# Mutating a helical minibinder against a DUF1492 domain-containing protein

The starting design is an acidic, 64-residue minibinder with two helices joined by a loop. Its target is a DUF1492 domain-containing protein, possibly a single domain of it, and the prediction finds no reliable way to seat one on the other. All structures and binding outcomes described here are computed, not measured.

Target sequence: MTTKEYLSQVYLLSVRVRTKQQQAAELRNNISGVSGIDYSGIKVQVTPTPKMQDSIDRLISLEELIAQEILELEQKKEKIVNQINRLRSPLHIQILKMRYIDFLGWEKIAKQTKYSTRQIYRLHQNAIREFQERNKI

Starting design: QNEEFIEFVAEEVKEAAKAYLEIVSESDDDDSGGSGSSIDDDDIEMIMDMIEDVIIMFKLLAKL

The two are predicted to dock like this:
Amino acid sequence: MTTKEYLSQVYLLSVRVRTKQQQAAELRNNISGVSGIDYSGIKVQVTPTPKMQDSIDRLISLEELIAQEILELEQKKEKIVNQINRLRSPLHIQILKMRYIDFLGWEKIAKQTKYSTRQIYRLHQNAIREFQERNKI
Amino acid sequence: QNEEFIEFVAEEVKEAAKAYLEIVSESDDDDSGGSGSSIDDDDIEMIMDMIEDVIIMFKLLAKL
């Protein structure tokens, strides 16, 4: 696993969490649609059918998985942020955080830092080298 | 499906292609003869780094 692949794990985990949150939202909407939500404010007591209980069980399981993956994401993010903070160059720290923690594209990084695209690529190469030296990854 | 991730990957590919074309365009301004009169080692290394970034993005996409 290359250093860039290692640093990209935060983005991968973030996408996995977001995807599962979307799946949970869709499942929640389907359950609400089947139950016929009443906007009049009158509570309707609905006895769940076997199919509805199965959908509710799947939603609970999915939400538990989402909670576990959020913990994994936050633990990985904290570890990587701490490793980035060990660098001596403040500019290298900034570039790695913008790229791998904030998920900014290279053009946006160049614009915010007022460096050229070519300069940002060179800074990134140097930042990766310092990260490897400090963290042996 | 994660449309946001696919769009991010497409933007990375576009940025890499733009940077490559800028480097090639600058190299065409040099009229030199002899061996090694092309893109210099720093430009090659930058292009290779950009290609690696794109490969990593595709590897991440495959894991979704």

Each round mutates the parent, meaning the best design so far, and is judged against it. Mutations always refer to the binder.

## Round 1: D42P

D42P puts a proline in the second helix, where D42 has no assignable partner because the parent's placement is uncertain. Predicted binding is about the same. The variant is also unplaced, so the result says little about this position, and the parent stays.

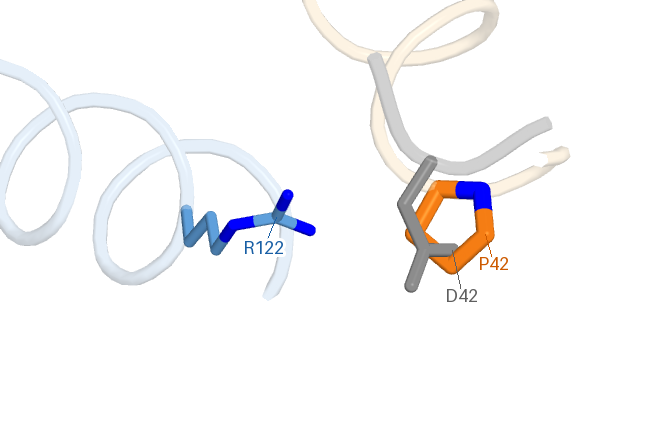
D42P near target R122, with the old side chain in gray, the new one in orange and the target in blue. Only one of the repeated predictions is pictured each time, with dashes for its possible hydrogen bonds; some don't hold up in repeat predictions, and the text doesn't count them.

## Round 2: I56L

I56L swaps a second-helix isoleucine, with no defined contacts, for its isomer. The prediction is essentially unchanged. Moving the side chain's branch point does not settle the binder on the target, and I56 is retained.

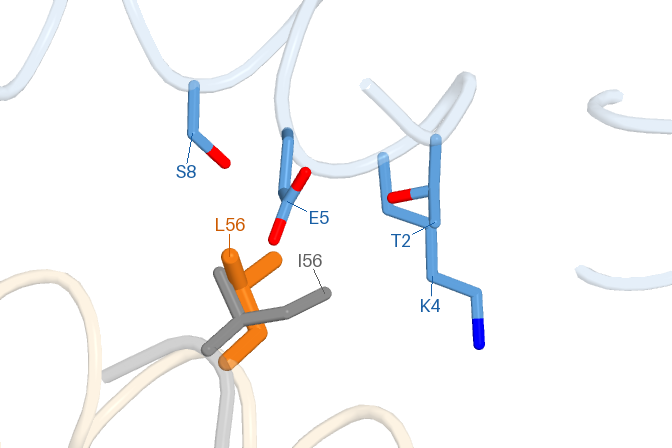
I56L with target T2, K4, E5 and S8.

## Round 3: L60M

L60M replaces another second-helix residue whose partners are undefined. The variant comes out level with the parent in the prediction. M60 rests against target S8 and L12, but the longer, more flexible side chain brings no clear advantage and is not kept.

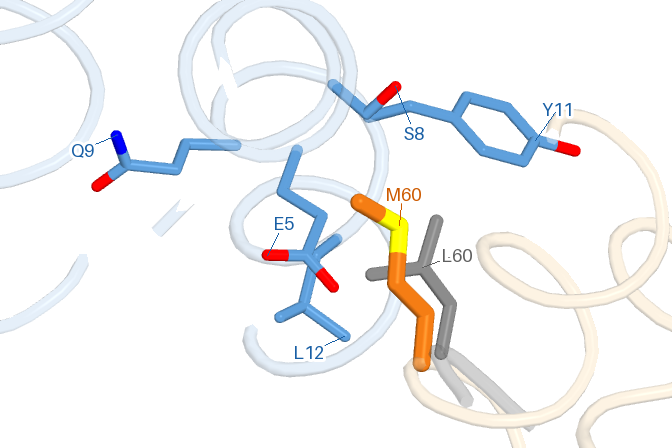
L60M with target E5, S8, Q9, Y11 and L12.

## Round 4: E15N

E15N removes a charge from the first helix, again with no dependable parent contacts for comparison. Predicted binding hardly moves. N15 only grazes target E107 and Y121, and the starting design remains the parent.

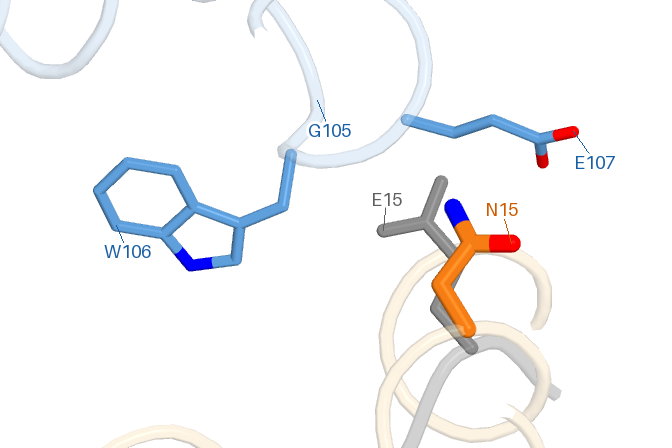
E15N with target G105, W106 and E107.

## Round 5: F5V

F5V trades an aromatic ring early in the first helix, with no established partner, for a small branched side chain. The mutation is predicted to stabilize the complex. V5 packs against V15 on a target helix, and the binder now has a defined placement. Valine may fit a spot where phenylalanine is too bulky. F5V is carried forward.

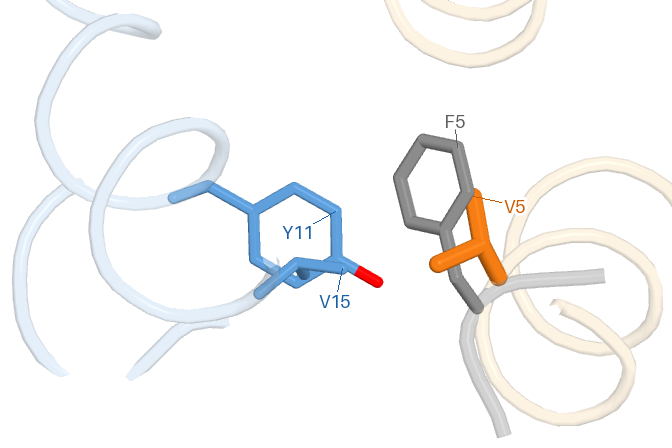
F5V with target Y11 and V15.

## Round 6: K18R

K18R alters a first-helix lysine that forms a salt bridge with target E107. Predicted binding is neither stronger nor weaker. R18 makes the same bridge, and elsewhere binder L60 comes against target S8. Either positive side chain seems adequate, and the parent keeps K18.

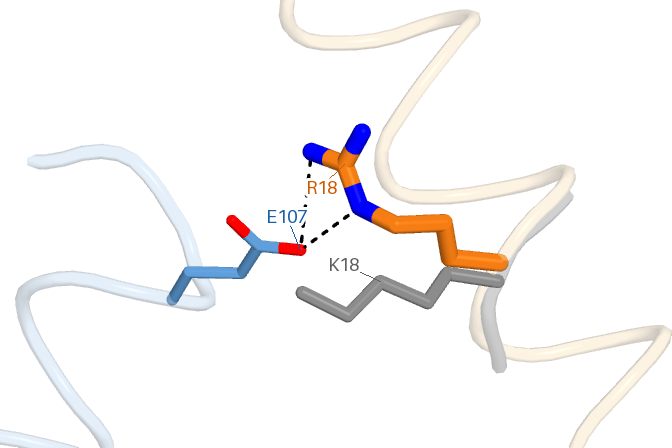
K18R with target E107.

## Round 7: E15K+D42V+D43N

E15K+D42V+D43N removes three acids. Binder E15 hydrogen-bonds to the backbone of target W106 and E107, lying against E107 despite their like charges. Binder D42 brushes target R122, while D43 forms salt bridges with target R118 and R122.

The combination is predicted to weaken binding and is dropped. The variant can no longer be placed reliably. Losing the arginine bridges or the backbone hydrogen bonds could outweigh any relief of repulsion near target E107, but no single mutation can be blamed.

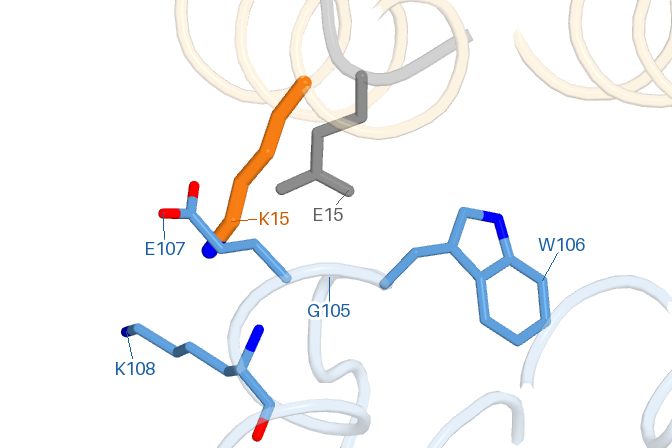
E15K, laid onto the parent's pose, with target G105, W106, E107 and K108.

## Round 8: E12D+A19F+M46I

E12D+A19F+M46I involves both helices. In the first, E12 pairs with target R99 and A19 touches target Y121. In the second, M46 lies against target R118, Y121 and R122.

The variant comes out ahead in the prediction and becomes the parent. D12 preserves the salt bridge, F19 reaches target R118 as well as Y121, and I46 contacts target Y121 and R122. Binder V5 also gains target Y11, and binder F8 gains target R99 and L104. Fuller packing probably helps, though the credit cannot be divided among the mutations.

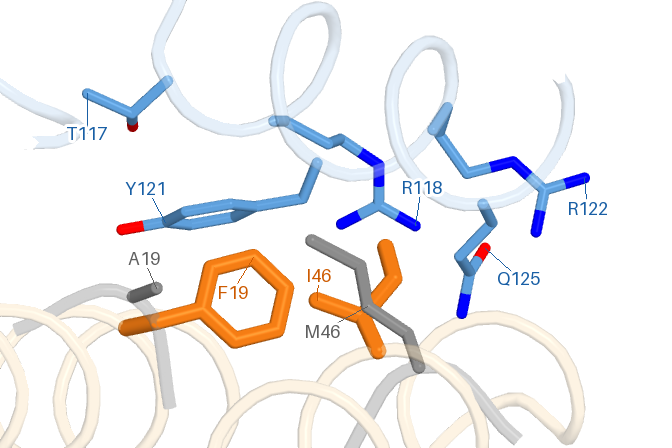
M46I and A19F with target T117, R118, Y121, R122 and Q125.

## Round 9: Q1S

Q1S shortens the binder's N-terminal residue, which has no persistent contact with the target. Predicted binding is stronger, and S1 is kept. It makes a backbone hydrogen bond with target T19, while binder D49 loses a hydrogen bond to target H124. Securing the end of the chain may be worth more than that loss.

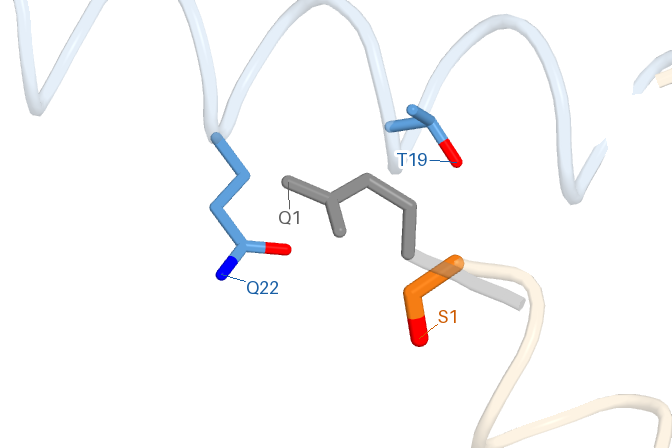
Q1S with target T19 and Q22.

## Round 10: E52P

E52P replaces a second-helix glutamate that lies along target K4 and forms a salt bridge with it. The mutation is predicted to destabilize the complex severely, and the parent stays. The variant has no dependable placement. Proline cannot pair with lysine and lacks the backbone NH that a helix uses for hydrogen bonding, so both the contact and the helix probably suffer.

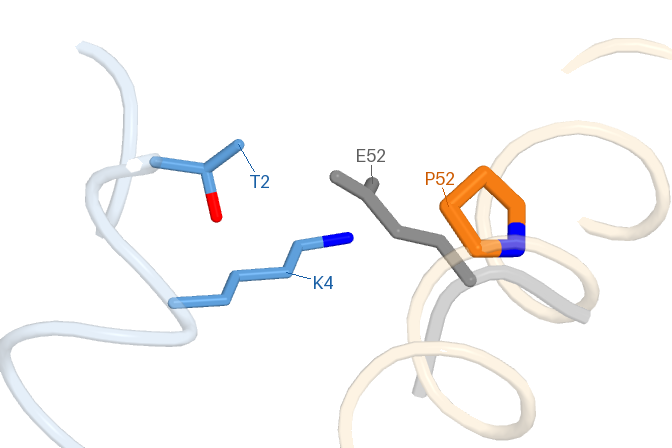
E52P with target T2 and K4.

## Round 11: I23Y

I23Y enlarges a first-helix residue that only skims target R118. The variant comes out behind in the prediction and is set aside. Y23 finds no lasting partner, although binder D42 gains a backbone hydrogen bond with target R122 and binder D53 meets target K4. These contacts do not readily explain the decline.

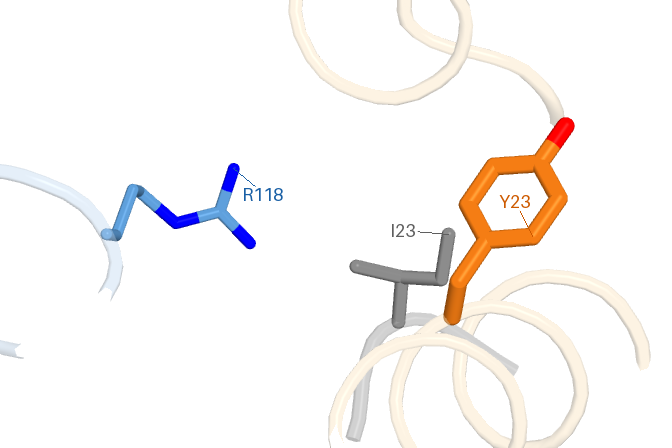
I23Y with target R118.

## Round 12: D31S

D31S removes an acid from the connecting loop, where it has no regular target partner. Predicted binding is much as before. S31 does not engage the target either, suggesting that this charge matters little to the interface. The parent keeps D31.

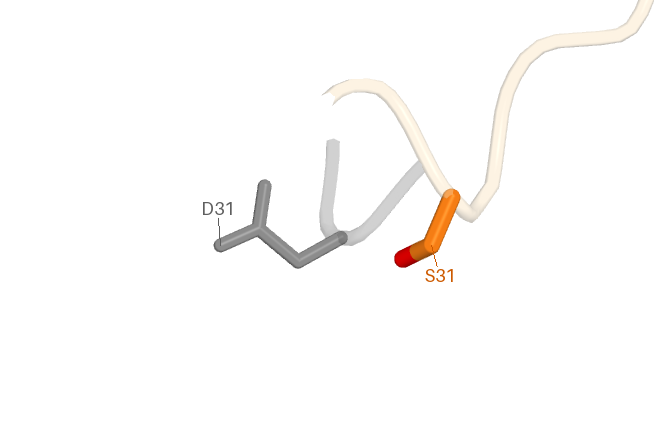
D31S, with no target residue near enough to draw.

## Round 13: E22L

E22L puts a hydrophobic side chain at a first-helix position that does not engage the target. It is predicted to strengthen binding and is carried forward. L22 also stays out of the interface, so contacts offer no explanation. Leucine favors helices and might steady the binder's own fold.

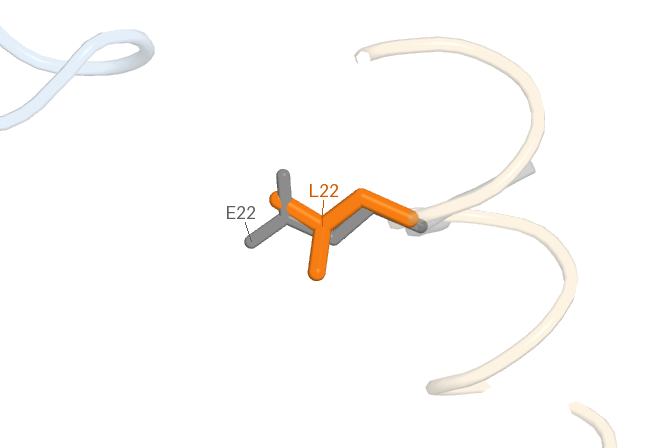
E22L, with no target residue close enough to show.

## Round 14: E26S

E26S changes a glutamate late in the first helix that forms a salt bridge with target R118. Predicted binding is far weaker, so E26 stays. S26 holds no stable contact. Serine has neither the reach nor the charge to pair with the arginine, which suggests that this bridge is an important anchor.

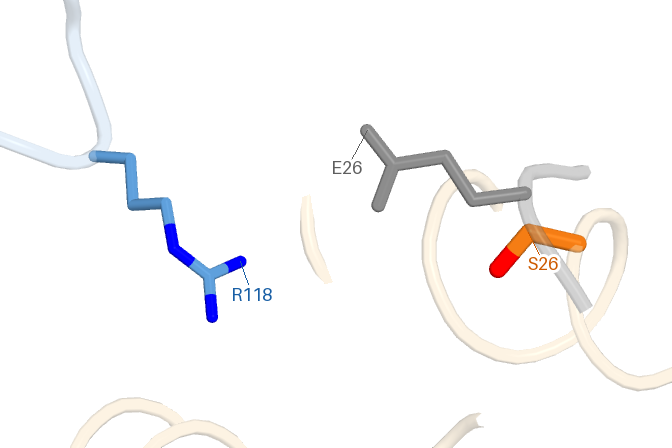
E26S with target R118.

## Round 15: F19Y+D42W+D49E

F19Y+D42W+D49E alters three interface residues. Binder F19 rests on target R118 and Y121, and D42 now forms a salt bridge with target R122. Binder D49 has a backbone hydrogen bond with target K4, and both touches and hydrogen-bonds to target Q125.

The variant comes out far behind in the prediction and is discarded. Its placement is too uncertain to assign contacts. The added hydroxyl, the bulky tryptophan in place of a charge and the longer acid could each disturb the fit, and this round cannot separate them.

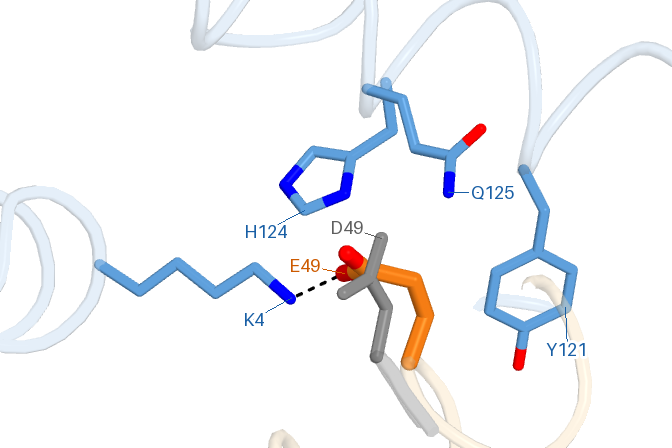
D49E with target K4, Y121, H124 and Q125.

## Round 16: M50L

M50L replaces a second-helix methionine that sits against target Y121. The mutation is predicted to stabilize the complex and joins the parent. L50 meets the same tyrosine, so no new partner accounts for the gain. Leucine may fit the ring more snugly or give up less flexibility on binding.

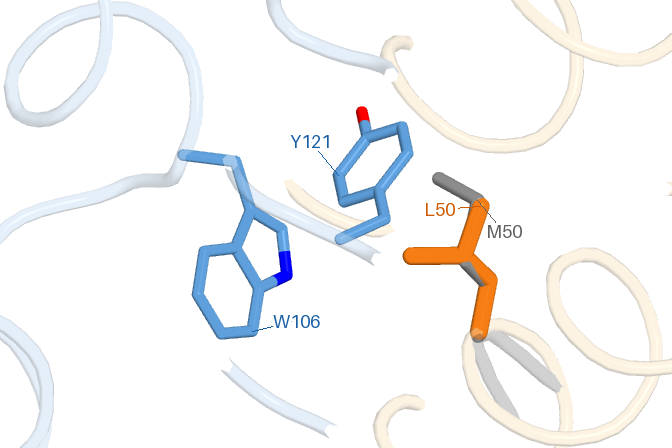
M50L with target W106 and Y121.

## Round 17: F58Q

F58Q makes a second-helix position polar, where the phenylalanine has no sustained target contact. Predicted binding is weaker, and F58 is retained. Q58 does not engage the target either, while binder F8 gains packing with target G105 and binder E15 a hydrogen bond to target Y121. The contacts leave the result unexplained, though F58 may support the binder's internal packing.

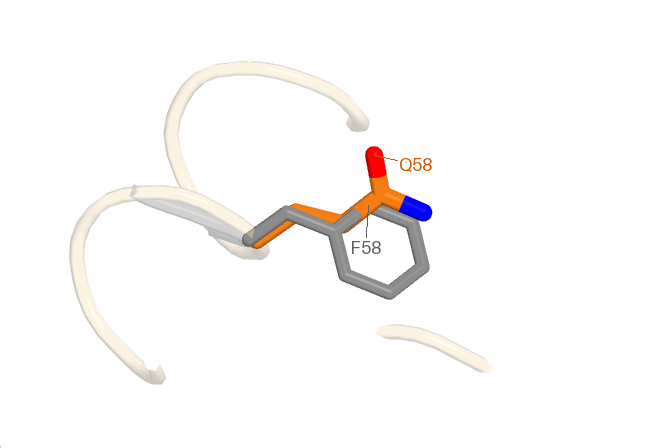
F58Q, with no target residue within drawing range.

## Round 18: D49Q

D49Q substitutes a longer, neutral amide in the second helix. In this parent, D49 has a salt bridge and a backbone hydrogen bond with target K4, plus packing and a hydrogen bond with target Q125.

The mutation is predicted to weaken binding sharply and is not kept. Q49 makes only glancing contact with those partners. Binder S1 loses its bond to target T19, E15 its packing with target E107, and E45 its bridge to target R129. In return, binder F8 meets target G105, and binder E15 and E45 hydrogen-bond to target Y121 and Q125, respectively. A short acid seems to hold the interface in register here. Round 15, which includes D49E, fits that reading without proving it.

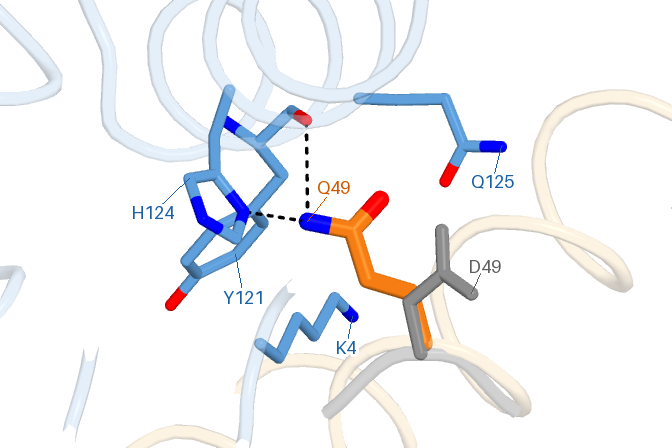
D49Q with target K4, Y121, H124 and Q125.

## The final design

The best design is the one from round 16, carrying Q1S+F5V+E12D+A19F+E22L+M46I+M50L. Its predicted binding is far stronger than that of the start, and its interface is modelled with confidence.

Final design: SNEEVIEFVAEDVKEAAKFYLLIVSESDDDDSGGSGSSIDDDDIEIIMDLIEDVIIMFKLLAKL

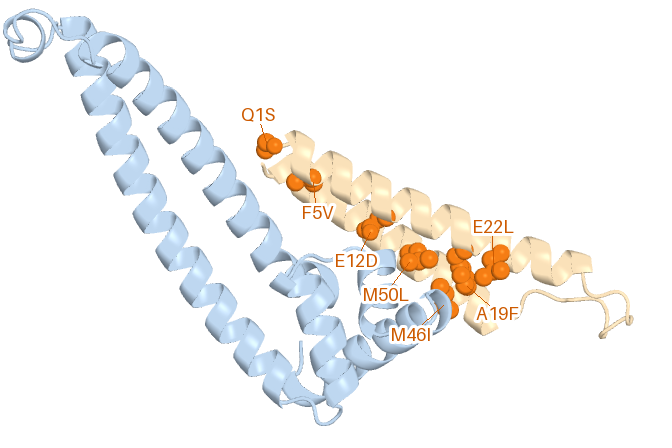
The whole final complex, with the target in pale blue, the binder in pale orange and side chains that differ from the start as orange spheres.

## What this target wants from a binder

The predictions favor acids facing the target's basic residues. The clearest cases are binder E26, opposite target R118, and binder D49, against target K4 and Q125. In the final model, binder E52 and D53 also pair with target K4, D43 with target R118 and R122, D12 with target R99, E45 with target R129, and E4 with target R18.

They also favor hydrophobic side chains on two patches. Binder F19, I46 and L50 gather around target Y121, with leucine preferred to methionine at position 50. Binder V5, F8, M57, L60 and L64 cover target Y11, L12 and V15, with valine preferred to phenylalanine at position 5. Beyond these patches, the predictions favor binder S1 beside target T19, and hydrophobic L22 and F58 outside the interface.

The predictions argue against neutral replacements for binder E26 or D49, proline at position 52, tyrosine at 23 and glutamine at 58. They also disfavor removing the acids at 15, 42 and 43 together, and the combination F19Y+D42W+D49E.